# Interface mutations in a minibinder against ThiS

The starting design is a three-helix minibinder of 74 residues. Its first two helices lie across strands and neighbouring loops of the target, the thiamine biosynthesis protein ThiS from Myxococcota.

Target sequence: MGLRLACRPLKPIDARRAREYAKHAMPSVHLTRHLYTFFPHLEGQHLIVEASTAGEVVAALEKLAPGIGFYICDERGRLRTHVNIFVGKQMIRDRKGLTDAVAADDEVHILQALSGG

Starting design: DEKELKNMYEYLEEFIEFVQKMAKKSSKGDAKAIAKMLEQLRNSFLDQYGKDPDSKEVIKEFNKRSEEILKELQ

Co-folded model of the target and the binder:
Amino acid sequence: MGLRLACRPLKPIDARRAREYAKHAMPSVHLTRHLYTFFPHLEGQHLIVEASTAGEVVAALEKLAPGIGFYICDERGRLRTHVNIFVGKQMIRDRKGLTDAVAADDEVHILQALSGG
Amino acid sequence: DEKELKNMYEYLEEFIEFVQKMAKKSSKGDAKAIAKMLEQLRNSFLDQYGKDPDSKEVIKEFNKRSEEILKELQ
């Protein structure tokens, strides 16, 4: 075991969380093409995030690419008017709270116009 | 103006590519879900660009491409 804490097992609650995440909550995320102009390091990557709601997907993306959340949501955390999120074939319904459920095998697509009218 | 028209066609192409990808993963029974996606994306486009008179030609192209996708699912 190394000296780094990241490699050290923790108490049972952490092991339970690791099993839960490995089993259930790792959706893939696909971004609209123009976001790669601003975040080129994401292009071509298979983005998998730890999330179970649309809002958690956005929060996870923000951790991967600081600043990306602002392109998706406004400062109150609401989905921008011209941004669409699909969970599989289903467009999300709660644009204000982003409470729509996301399962581990879901594909989440984020689509938005380059500029708004 | 030309920049907004270009943006409209780029948005259309991304919508169509997304739906084509989902349609290729779909069984024949998913045609209703694909049709609903196309309707929702069309409405999203109109909410953003519907007041621009140039959007009329773009929405015509969107409708044509939508019919082609749905035909291929039958």

Binder Phe15, Phe18, Met37 and Leu41 cover a largely hydrophobic patch formed by target Phe86, His109 and Leu111. Around it, binder Glu17, Lys25 and Asp30 form salt bridges with target Arg33, Glu107 and Lys89, respectively. All structures and outcomes described here are computed, not measured. Each candidate carries binder mutations and is compared with the parent sequence, the best design up to that point.

## p.Phe15Ala

Consider p.Phe15Ala, which removes a helix 1 ring resting on target Leu111. It greatly hurts predicted binding. Alanine hardly reaches Leu111, the binder shifts, and its Asp30 loses the salt bridge to target Lys89. The ring's bulk probably helps seat the helix.

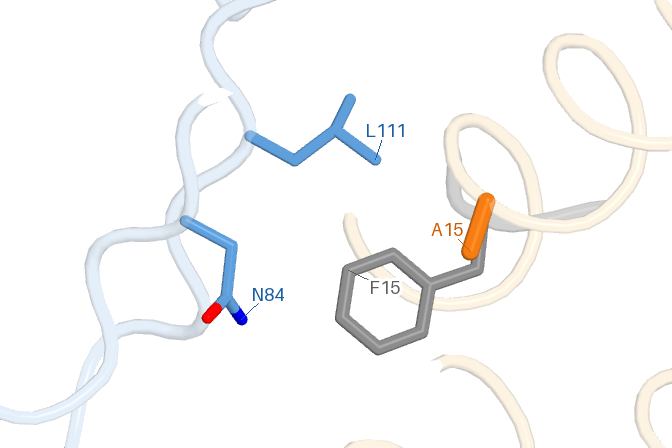
The p.Phe15Ala site with target Asn84 and Leu111; the old side chain is gray, the new one orange and target residues blue. The close-ups each come from a single predicted structure, whose polar contacts are dashed; the discussion ignores those that don't recur across predictions.

## p.Asp30Glu

Loop residue Asp30 lies against target Lys89 and pairs with its charge. For the binder carrying p.Asp30Glu, predicted association is on par with the parent sequence, which is retained. Glutamate preserves the salt bridge, suggesting that either acid can serve here.

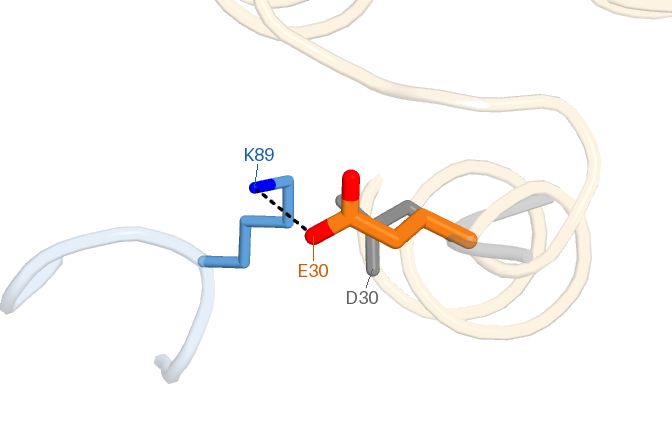
The p.Asp30Glu site with target Lys89.

## p.Lys3Gln, p.Glu4Ser, p.Gln48Thr and p.Glu72Lys

In helix 2, Gln48 hydrogen-bonds to target His82 and touches Ala113. Binder Glu4 grazes target Ser115, while Lys3 and Glu72 make no lasting contact. If p.Lys3Gln, p.Glu4Ser, p.Gln48Thr and p.Glu72Lys are made together, binding is expected to be better, and all are carried forward. Thr48 keeps target Ala113 but releases His82, and the other new residues have no stable partners. These contacts do not explain the gain, and no single mutation can be credited.

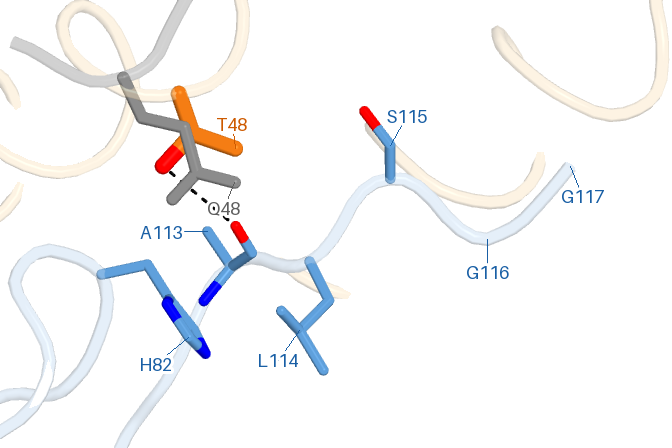
The p.Gln48Thr site with target His82 and Ala113 through Gly117.

## p.Leu41Asn

Leu41, in helix 2, sits against target Phe86. Relative to the parent sequence, p.Leu41Asn is predicted to bind worse. Asparagine still touches the ring, but a polar amide is probably a poorer partner for this hydrophobic surface.

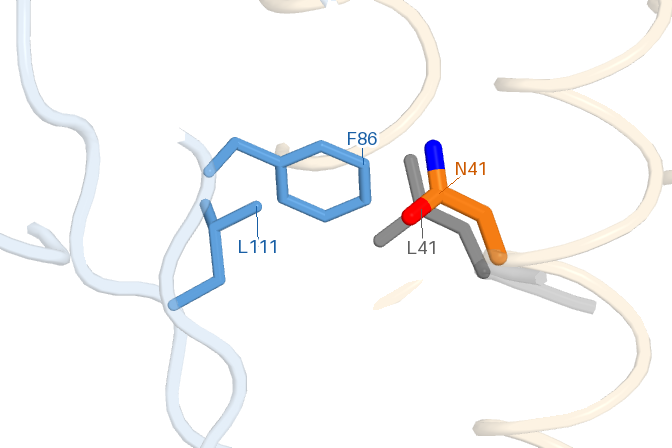
The p.Leu41Asn site with target Phe86 and Leu111.

## p.Asp1Ser

The mutation p.Asp1Ser alters the binder's first residue, which has no persistent target contact. It helps predicted binding and joins the parent sequence. Serine finds no partner either, so the contacts leave the improvement unexplained.

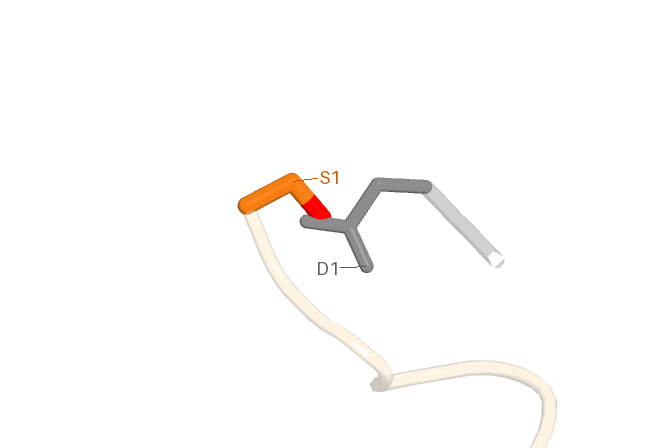
The p.Asp1Ser site, with the old binder superimposed on the new pose and no target residue near enough to draw.

## p.Tyr11His

Tyr11, in helix 1, lies along target Gln112, Ala113 and Leu114 and hydrogen-bonds to the Leu114 backbone. For the candidate carrying p.Tyr11His, modelled association is disfavored relative to the parent sequence. Histidine retains only Ala113, probably because it lacks the reach of tyrosine's ring and hydroxyl.

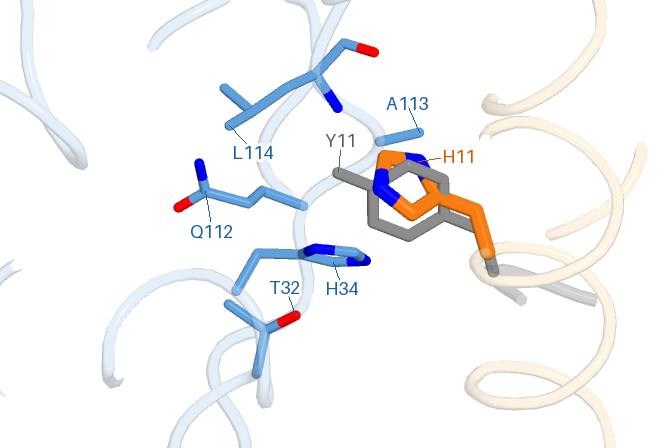
The p.Tyr11His site with target Gln112, Ala113 and Leu114.

## p.Glu14Pro

Glu14, in helix 1, hydrogen-bonds to target Thr32 and the Arg33 backbone, and touches Leu111. If p.Glu14Pro is made, binding is expected to be poorer. Proline only brushes Thr32, the binder moves, and its Tyr11 loses target Gln112 and Leu114. Both the missing hydrogen bonds and strain in the helix may contribute.

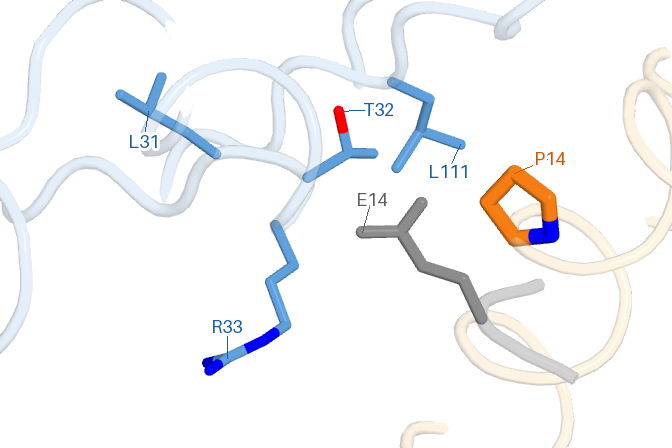
The p.Glu14Pro site with target Leu31, Thr32, Arg33 and Leu111.

## p.Asn7Ser, p.Phe18Met, p.Asp47Ser and p.Thr48Ala

Binder Phe18 covers target Phe86, His109 and Leu111, and binder Thr48 now hydrogen-bonds to the target Ala113 backbone. Binder Asn7 skims target Gly116, while Asp47 has no regular partner. Relative to the parent sequence, the candidate combining p.Asn7Ser, p.Phe18Met, p.Asp47Ser and p.Thr48Ala is predicted to bind far worse. Met18 loses target Leu111, the other new residues make no lasting contact, and the binder repositions. The losses at positions 18 and 48 are plausible causes but cannot be separated.

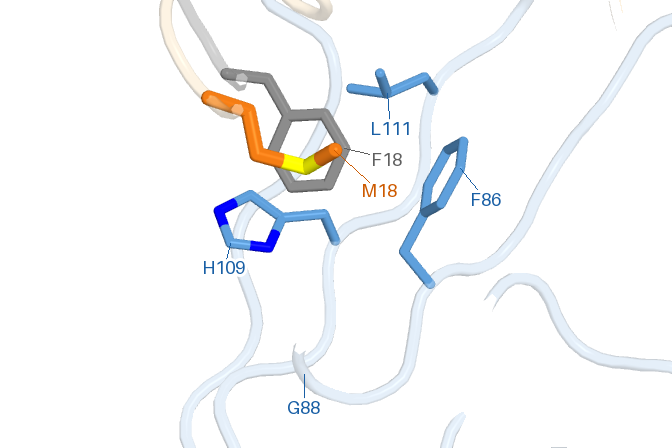
The p.Phe18Met site with target Phe86, Gly88, His109 and Leu111.

## p.Phe18Ile

Consider next p.Phe18Ile, which changes only the helix 1 ring spanning target Phe86, His109 and Leu111. It severely hurts predicted binding. Isoleucine misses Phe86, and binder Tyr11 lets go of target Leu114. A short, branched side chain apparently cannot cover the whole patch.

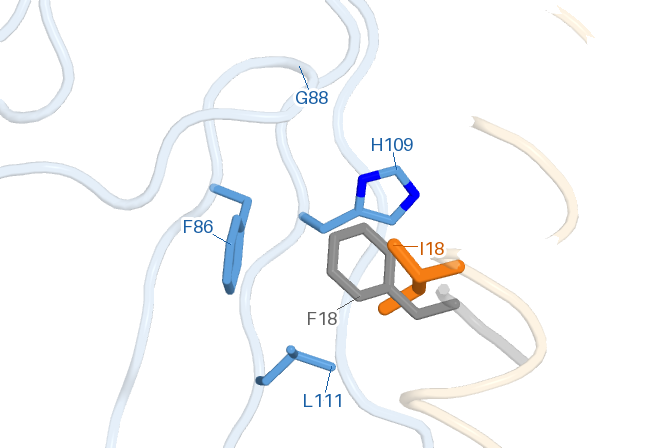
The p.Phe18Ile site with target Phe86, Gly88, His109 and Leu111.

## p.Ser44Met

Ser44, in helix 2, hydrogen-bonds to target Asn84. For the binder carrying p.Ser44Met, predicted association is favored over the parent sequence, and the mutation is kept. Methionine gives up that bond but nestles against target Asn84, Leu111, Gln112 and Ala113, while binder Tyr11 gains a hydrogen bond to Gln112. The long nonpolar side chain probably fills space that serine leaves empty.

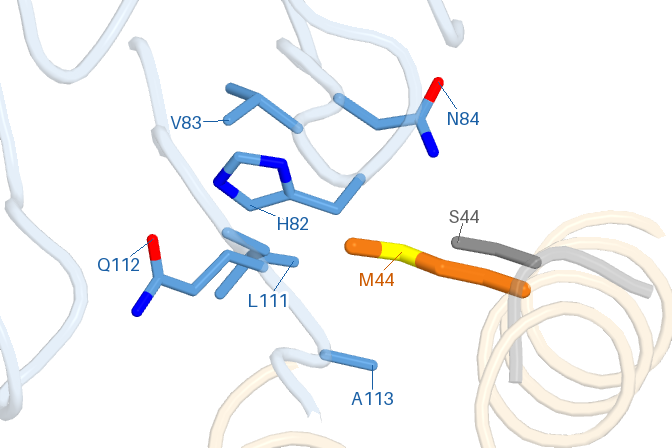
The p.Ser44Met site with target Asn84, Leu111, Gln112 and Ala113.

## p.Tyr11Gln, p.Met22Gln, p.Gly29Ser and p.Asp30Glu

Binder Tyr11 engages target Gln112 through Leu114, and binder Met22 touches target Gly88 and Lys89. In the binder's loop, Asp30 pairs with that lysine and Gly29 has no stable contact. If p.Tyr11Gln, p.Met22Gln, p.Gly29Ser and p.Asp30Glu are made, binding is expected to be far poorer. Gln11 keeps only target Gln112, Gln22 keeps only target Lys89, neither new loop residue holds the target, and the binder shifts. Given the histidine result, losing tyrosine may contribute, although its share is not isolated.

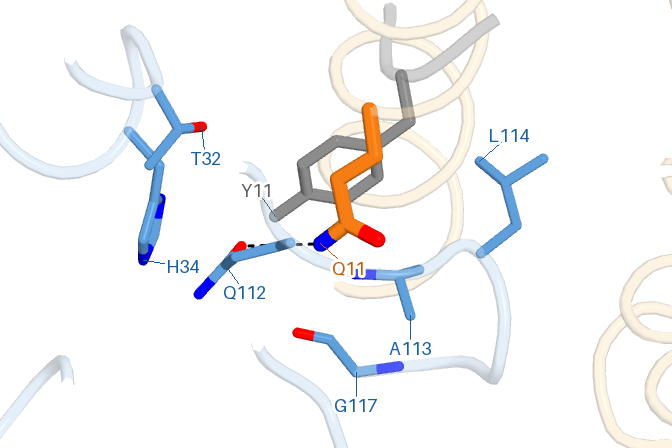
The p.Tyr11Gln site with target Gln112, Ala113 and Leu114.

## p.Glu14Asn

Binder Glu14 still hydrogen-bonds to target Thr32 and the Arg33 backbone. Relative to the parent sequence, p.Glu14Asn is predicted to bind much worse. Asparagine makes only glancing contact with target Thr32, Arg33, His34 and Gln112. It seems too short to reproduce the bonds, and it also lacks the charge.

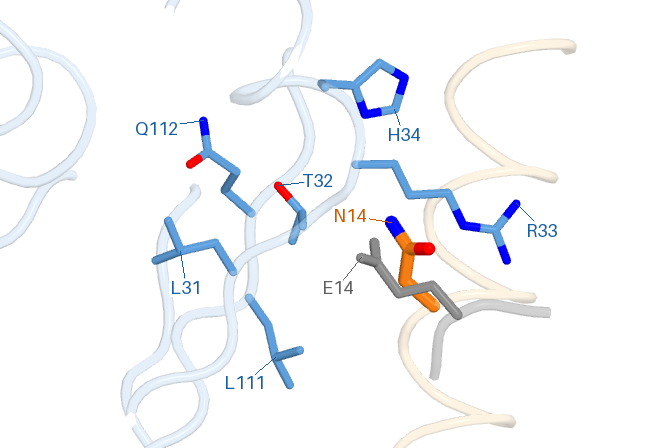
The p.Glu14Asn site with target Thr32, Arg33, His34 and Gln112.

## p.Phe18Leu

The mutation p.Phe18Leu places leucine where the binder's ring meets target Phe86, His109 and Leu111. It sharply weakens predicted binding. Leucine misses Leu111, and binder Tyr11 loses its hydrogen bonds to the target. Together with isoleucine, this suggests that hydrophobicity is insufficient without the breadth of the ring.

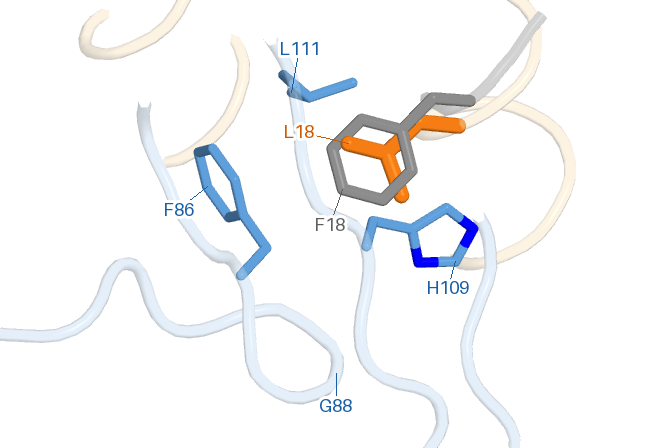
The p.Phe18Leu site with target Phe86, Gly88, His109 and Leu111.

## p.Glu14Asp

With p.Glu14Asp, the binder side chain bonded to target Thr32 and the Arg33 backbone is shortened but stays acidic. For this candidate, computed association is disfavored relative to the parent sequence. Aspartate forms a salt bridge with Arg33 but loses the original hydrogen bonds. Charge apparently cannot make up for glutamate's reach.

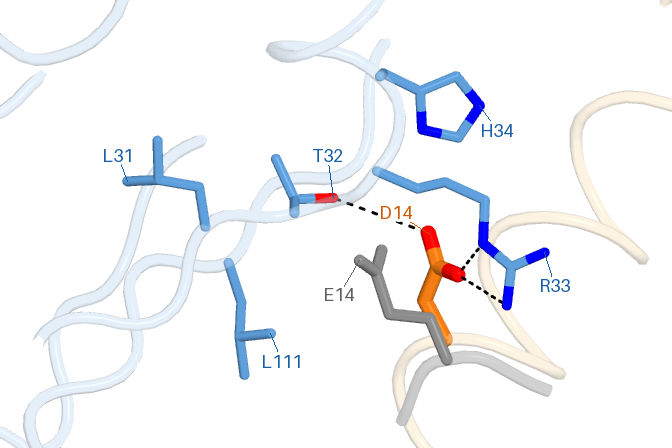
The p.Glu14Asp site with target Thr32, Arg33, His34 and Leu111.

## p.Gln40Val

Gln40, in helix 2, rests on target Met91. If p.Gln40Val is made, binding is expected to be poorer. Valine keeps Met91 and adds target Phe86, so the contacts do not account for the decline. Its lower helix propensity is one possible cause.

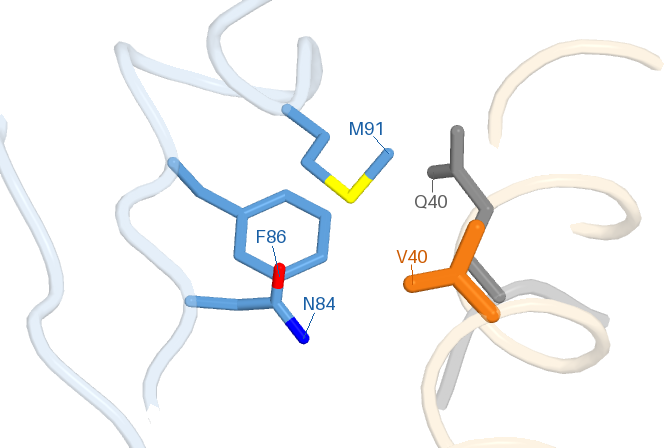
The p.Gln40Val site with target Asn84, Phe86 and Met91.

## p.Met44Gln

Binder Met44 lies among target Asn84, Leu111, Gln112 and Ala113. Relative to the parent sequence, p.Met44Gln is predicted to bind far worse. Glutamine retains only Asn84 of these and hydrogen-bonds to the target Thr81 backbone, while binder Tyr11 loses target Gln112. Since the two side chains are similar in length, the site probably rewards nonpolar character as well as reach.

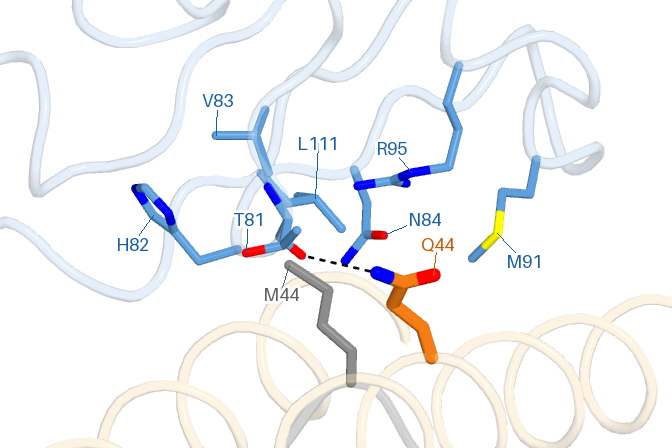
The p.Met44Gln site with target Thr81, Asn84 and Leu111.

## The resulting design

The best design is the p.Ser44Met candidate, which also carries p.Asp1Ser, p.Lys3Gln, p.Glu4Ser, p.Gln48Thr and p.Glu72Lys. Its predicted binding is far better than that of the starting design, and its interface is modelled with confidence.

Final sequence: SEQSLKNMYEYLEEFIEFVQKMAKKSSKGDAKAIAKMLEQLRNMFLDTYGKDPDSKEVIKEFNKRSEEILKKLQ

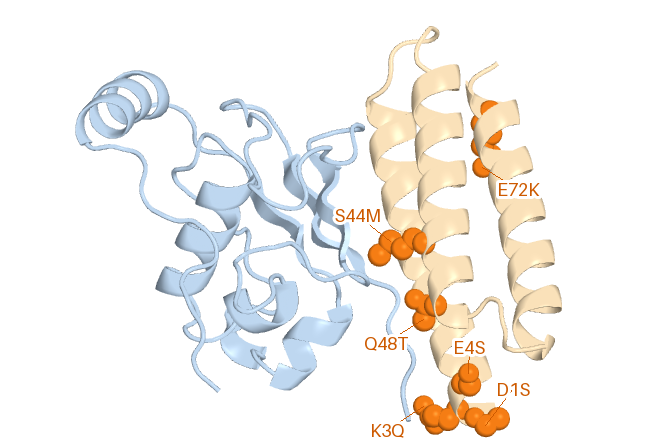
The final complex, with the target pale blue, the binder pale orange and side chains that differ from the start as orange spheres.

On binder helix 1, the predictions favor phenylalanine at positions 15 and 18 over the target's strands, tyrosine at 11 along target Gln112 to Leu114, and glutamate at 14 reaching target Thr32 and the Arg33 backbone. On helix 2, they favor leucine at 41 against target Phe86 and methionine at 44 beside target Leu111. Binder Thr48 fits against target Ala113, although its own benefit is not isolated, and either acid at position 30 can pair with target Lys89.

The changes to avoid, according to the predictions, are smaller replacements for these aromatic rings, shorter side chains or proline at 14, polar amides at 41 or 44, and valine at 40.